Q: The target is an S23 ribosomal protein from Bacteroidia, or possibly one domain of it: MRNFEELRVWQDARLLVNDIYKMTATCKDYGFKDQIQRAAVSIMNNIAEGSESGSDPLFVRYLKIAKASCGEVRSMLFLCEDLHYCSADTAISLKNRAILISSSIQKLIEYLNKSNNQESKS

The starting binder is a nanobody, numbered sequentially rather than by an antibody scheme: EVQLVESGGGLVQPGRSLTLSCAASGSISSDNLAGWYRQAPGKQRELVAAILDGKLFYADSVKGRFTISRDNAKNSIYLQMNSLRPEDTALYYCARDGDDDFIKQYWGQGTQVTVSS

Where does it sit?

A: On a mostly helical surface, including target R2, L7, R8 and D12 near the N terminus, F59, and a stretch from D89 to L112. The structures and outcomes here are all computed, not measured. Each variant is compared with the parent, the best design so far.

Q: Binder F57, in CDR2, rests against target I99 and L100. In what direction, if any, would F57M move binding?

A: Downward, in the prediction. Methionine touches the same two residues, so the contacts do not explain the loss. The parent stays.

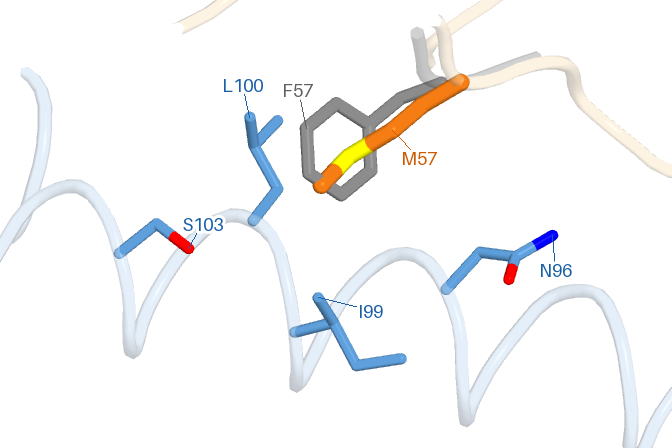
F57M, with the old side chain gray, the new one orange, and target N96, I99, L100 and S103 blue. These views use one predicted model apiece and draw its polar contacts as dashes; the text goes by what most predictions agree on, which may be fewer bonds.

Q: Binder N32 in CDR1 grazes target K107, while D53 in CDR2 forms a salt bridge with it. Would N32I with D53E likely compromise the hold?

A: Yes, the predicted hold suffers badly, and no reliable pose emerges. The pair may disturb the polar fit around that lysine, though neither swap can be singled out.

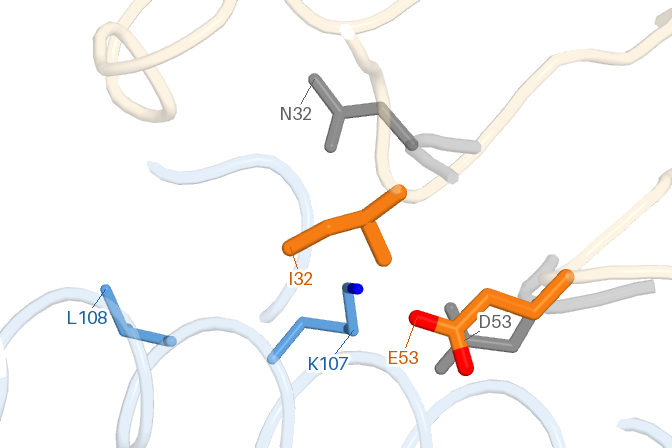
N32I and D53E laid onto the parent's pose, beside target K107 and L108.

Q: Binder L33, in CDR1, lies against target R8. Will L33Y let the binder engage more strongly?

A: Yes, more strongly, as modelled. Tyrosine keeps target R8 and reaches L100, and its ring probably offers the arginine a broader surface. This variant becomes the parent.

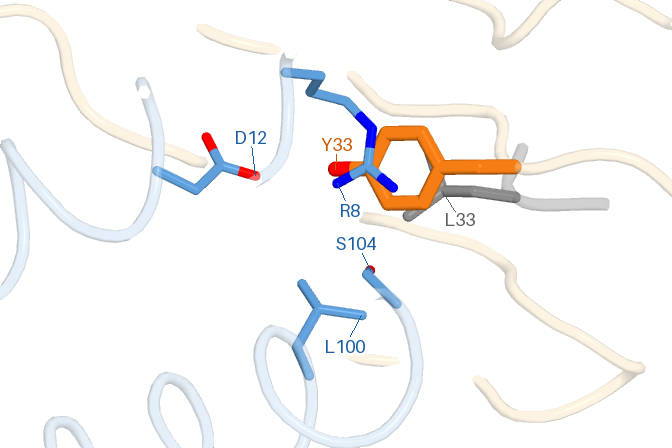
L33Y among target R8, D12, L100 and S104.

Q: Binder K55 in CDR2 brushes target I99, and D100 in CDR3 makes a backbone hydrogen bond to target Y111. Which way would K55S with D100I move binding?

A: Sharply downward, by prediction. Neither new residue keeps a consistent contact. Losing those attachments may be the cost, but the two effects cannot be separated.

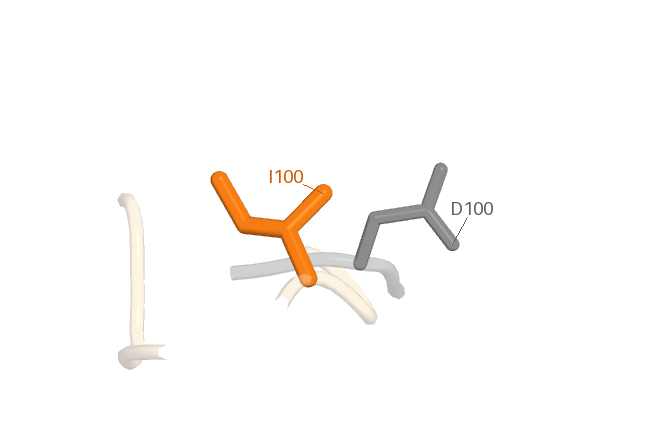
D100I, with no target residue close enough to draw.

Q: Binder F57 touches target I99 and L100, and I103 in CDR3 touches target R2 and L7. Would F57M with I103F compromise the hold?

A: Unlikely; the predicted hold tightens, and both swaps carry forward. M57 meets target N96, R97 and L100, while F103 keeps target R2 and L7 and adds L108 and Y111. Binder K55, Y58 and D60 also gain contacts. Since F57M alone loses on the starting design, the ring's wider hydrophobic reach is the likelier cause, though I103F is not isolated.

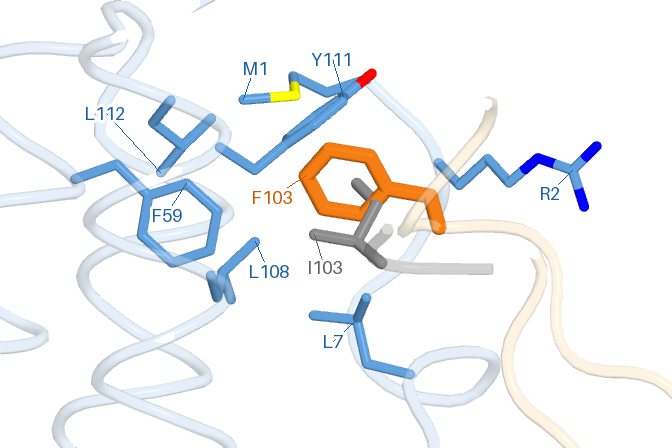
I103F among target R2, L7, F59, L108, Y111 and L112.

Q: Binder D101, in CDR3, forms a salt bridge with target R2. Will D101N strengthen engagement?

A: No, it is predicted to weaken it. Asparagine loses the bridge and only skims target Y111, suggesting that the negative charge is useful in this parent.

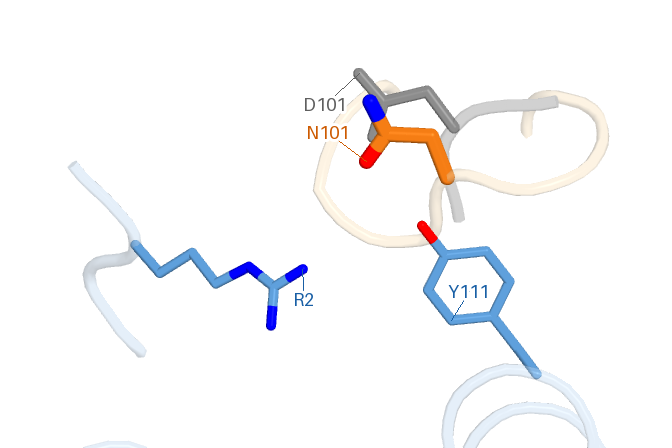
D101N beside target R2 and Y111.

Q: Binder Y58, in CDR2, makes a backbone hydrogen bond to target S93. Where would Y58W take binding?

A: Downward, as computed. That bond survives and binder K63 gains contact with target D89, but binder F103 loses target L108. The larger ring may shift how the whole nanobody sits.

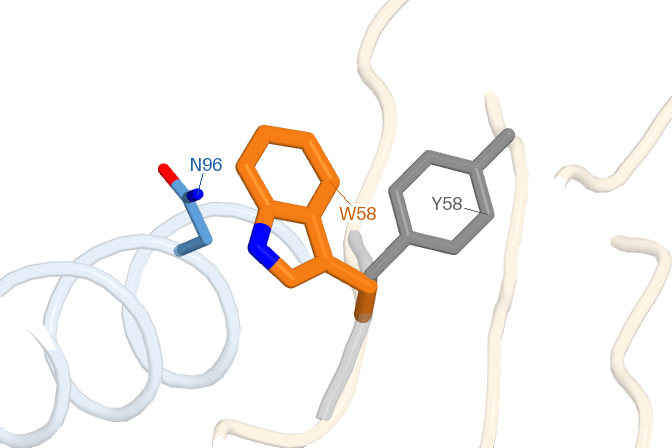
Y58W beside target N96.

Q: Binder D100 now only grazes target Y111. Would D100N loosen the hold?

A: Unlikely; the predicted hold stays about the same. Asparagine makes the same faint contact, so this charge seems to matter little. The parent keeps D100.

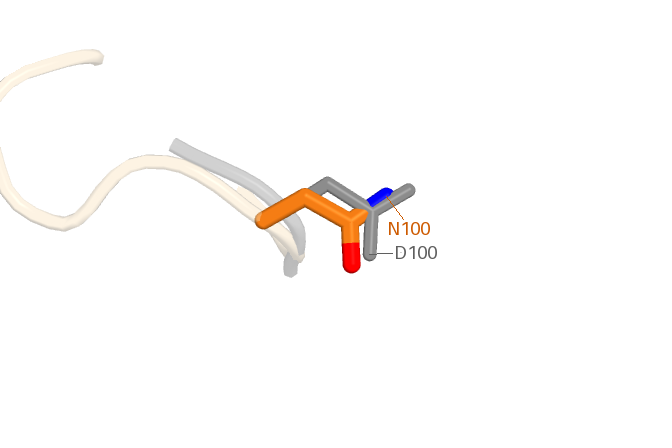
D100N, with no target residue near enough to show.

Q: Binder Y33 leans on target R8. Will Y33D let the binder engage more strongly?

A: No, far less strongly in the prediction, with no dependable pose. An acid near arginine might look attractive, but aspartate probably cannot replace the ring's packing surface.

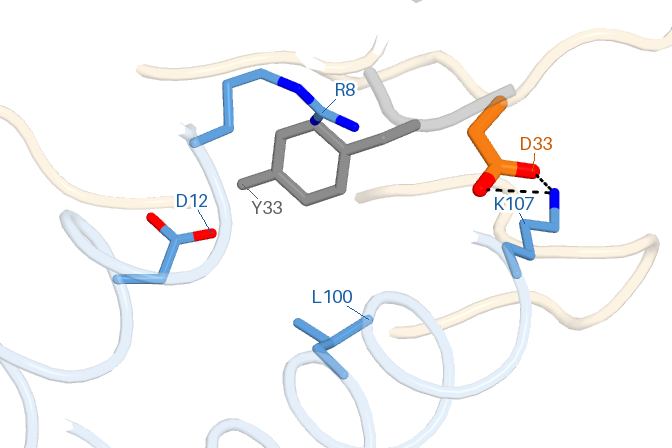
Y33D with target R8, D12, L100 and K107.

Q: Binder D53 pairs with the charge of target K107, and binder K55 rests on target I99. How would D53W with K55V move binding?

A: Downward, as modelled. W53 touches target S103, Q106 and K107, and V55 touches target I99 and L100. New hydrogen bonds appear elsewhere, but the salt bridge goes, as does the bond from binder Y37 to target D12. The added packing apparently fails to repay such losses, with each swap's share unknown.

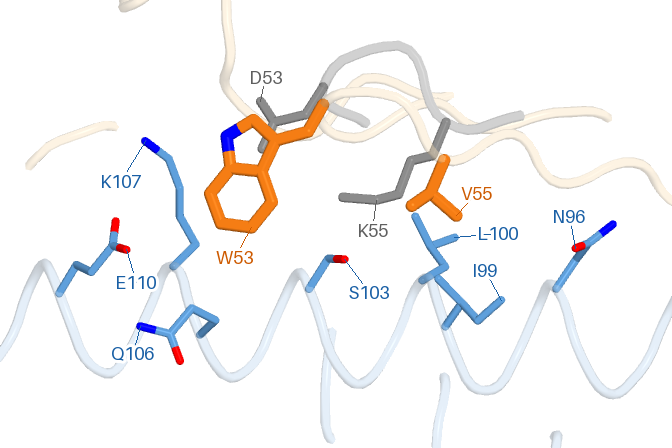
D53W and K55V near target I99, L100, S103, Q106 and K107.

Q: Binder L52, in CDR2, sits against target S103 and K107. Would L52E compromise the hold?

A: Yes, the hold is expected to weaken, even though glutamate hydrogen-bonds to target S103 and forms a salt bridge with K107. Stripping water from a charged group may cost more than those bonds return.

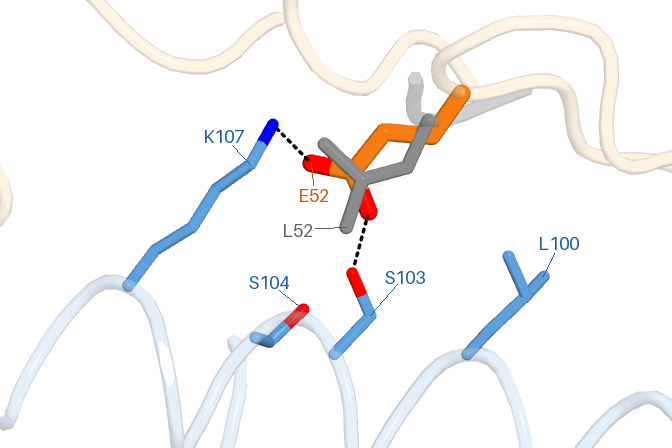
L52E among target L100, S103, S104 and K107.

Q: Binder Y33 contacts target R8, and F102 in CDR3 contacts target K107, L108 and Y111. Will Y33W with F102W strengthen engagement?

A: No, predicted engagement is much weaker. W33 keeps target R8, but W102 moves to target L7 and F59, and binder Y37, D60 and Q105 lose hydrogen bonds. Together the bulkier rings may push the interface out of alignment.

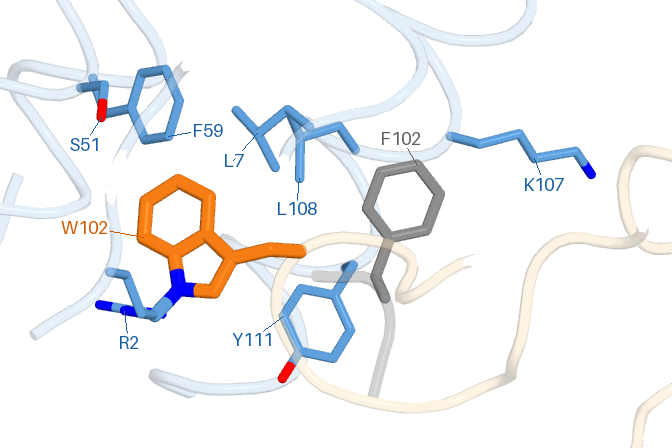
F102W in the double variant, near target L7, F59, K107, L108 and Y111.

Q: With binder F102 again starting on target K107, L108 and Y111, which way would F102W alone move binding?

A: Downward in the prediction, though less steeply. Tryptophan keeps target L108 and Y111 and trades K107 for R2, L7 and F59, perhaps crowding the patch that binder F103 uses. The milder loss suggests that Y33W adds harm in the pair.

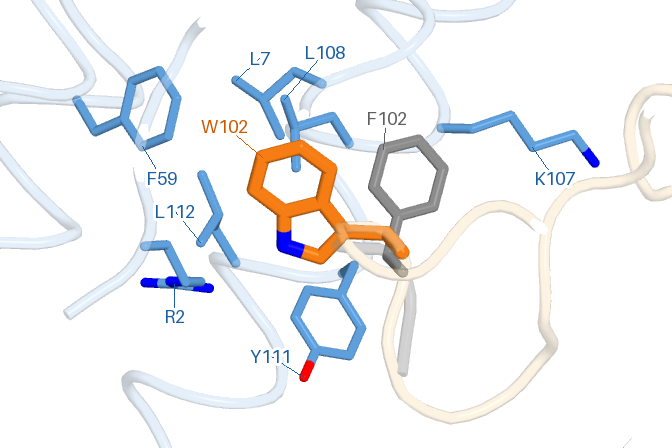
F102W alone, near target R2, L7, F59, K107, L108 and Y111.

Q: Binder M57 lies across target N96, R97 and L100. Would M57L weaken the hold?

A: Yes, severely, by prediction. Leucine touches the same residues, while binder K55 loses target I99. Branching may fit less well than a flexible chain, but the contacts hardly explain so large a drop.

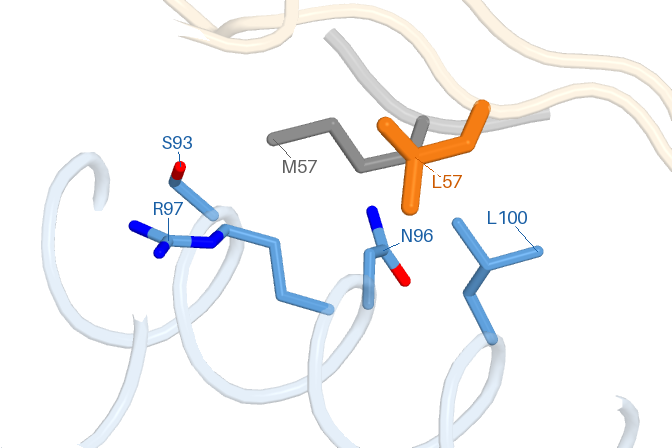
M57L beside target S93, N96, R97 and L100.

Q: Binder D97, in CDR3, lies against target R8 and forms a salt bridge with it. Will D97T let the binder engage more strongly?

A: No, far less strongly, as computed. Threonine offers the arginine only a hydrogen bond, and binder K55 and D60 lose their packing against target I99 and D89. The charge pair is probably an anchor.

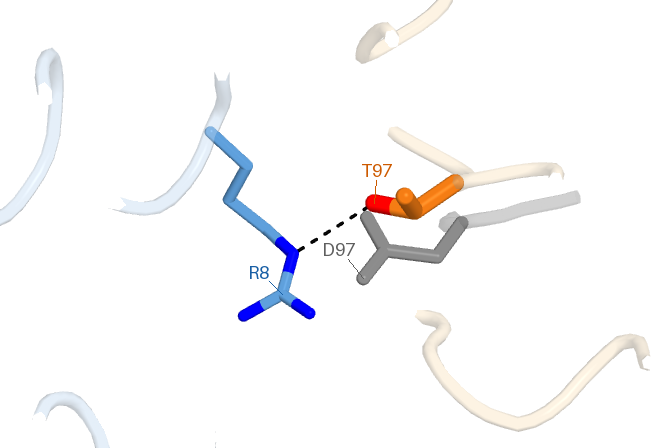
D97T beside target R8.

Q: Returning to binder L52, against target S103 and K107, in what direction would L52R move binding?

A: Steeply downward, the prediction says, and no convincing pose is found. A long, positive side chain probably suffers both crowding and repulsion beside that lysine.

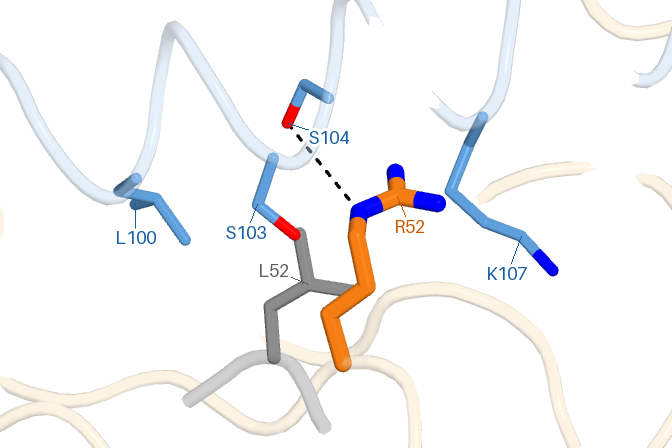
L52R with target L100, S103, S104 and K107.

Q: Binder F103 touches target R2, L7, L108 and Y111, while its neighbour K104 just brushes target R2. Would F103I with K104R compromise the hold?

A: Yes, the modelled hold weakens. I103 retains only target L7, R104 finds no lasting partner, and binder Q105 loses its hydrogen bond to the backbone of target R8. This fits a need for the ring, though K104R may contribute.

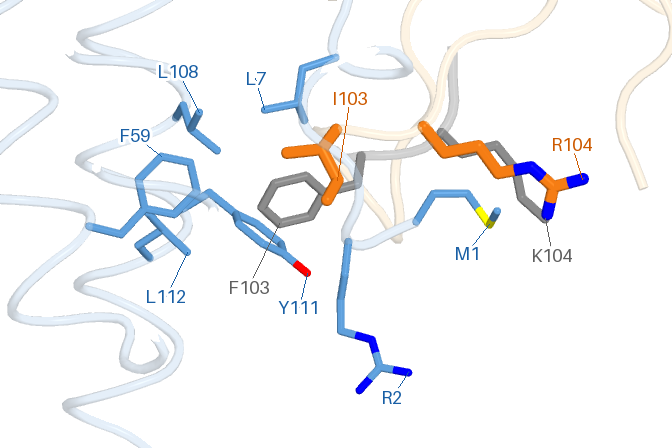
F103I and K104R near target R2, L7, F59, L108 and Y111.

Q: Binder F102 still rests on target K107, L108 and Y111. Will F102P strengthen engagement?

A: Yes, predicted engagement is stronger, and this variant becomes the parent. Proline keeps those partners, although binder L52 loses target K107. It may stiffen CDR3 in a useful shape or simply fit with less bulk; the contacts alone do not settle why.

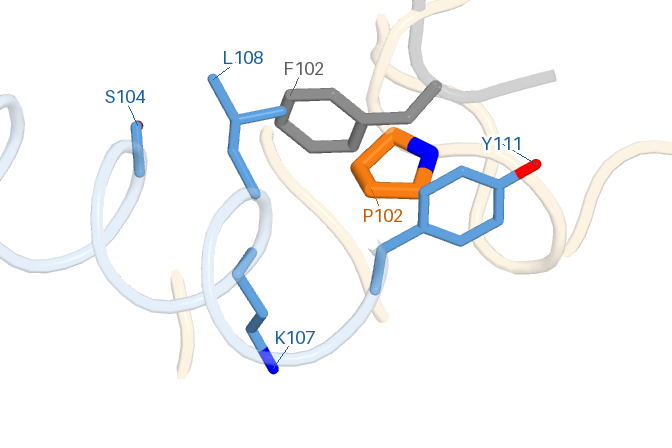
F102P beside target S104, K107, L108 and Y111.

Q: Binder Y33 meets target R8, and binder Y58 has its backbone bond to target S93. Which way would Y33I with Y58H move binding?

A: Far downward, as predicted. I33 leaves target R8 for L100, and H58 scarcely reaches target S93. Binder Y37 and A95 now touch target R8, while binder L52, K55 and D60 each lose a contact. Removing the ring at binder position 33 may reseat the nanobody, but Y58H could share the blame.

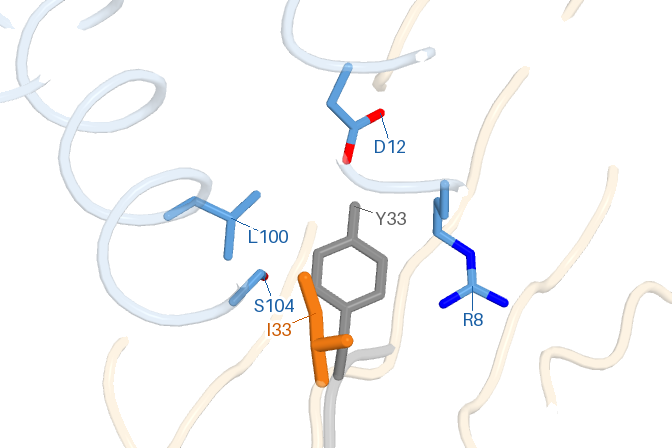
Y33I among target R8, D12, L100 and S104.

Q: Which design comes out best overall?

A: The one carrying L33Y, F57M, F102P and I103F. It has a confidently modelled interface and is predicted to bind far better than the start. Its sequence is: EVQLVESGGGLVQPGRSLTLSCAASGSISSDNYAGWYRQAPGKQRELVAAILDGKLMYADSVKGRFTISRDNAKNSIYLQMNSLRPEDTALYYCARDGDDDPFKQYWGQGTQVTVSS

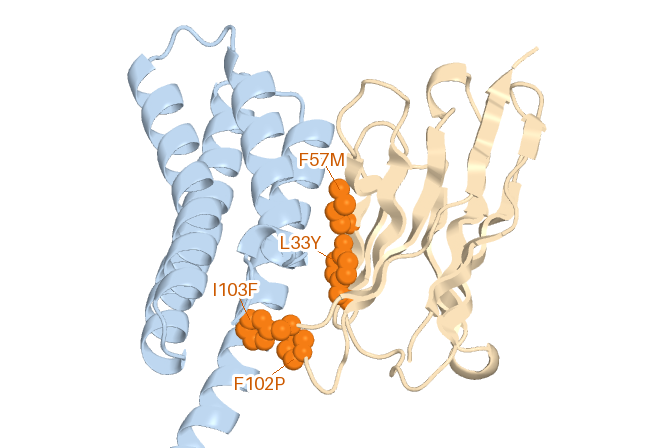
The final complex, with the target pale blue, the binder pale orange and the side chains that differ from the start as orange spheres.

Q: What does this target want from a binder?

A: Around target R8, the predictions favor tyrosine at binder position 33 and an acid at 97, with binder Q105 and W107 alongside. On the hydrophobic patch of target L7, F59, L108, Y111 and L112, they favor phenylalanine at binder position 103, preceded by a compact proline.

In CDR2, they favor an uncharged leucine at 52, aspartate at 53 facing target K107, and methionine over leucine at 57, although methionine shows no advantage of its own over phenylalanine. The framework also takes part, with binder Y37, R45, D60 and K63 making polar contacts to target D12, Q11, T90 and D89, respectively.

The predictions argue against a charge at binder position 52, aspartate at 33, neutralizing 97 or 101, and tryptophan at 58 or 102. Extra contacts alone are a poor guide, since several variants gain them and are still predicted to bind less well.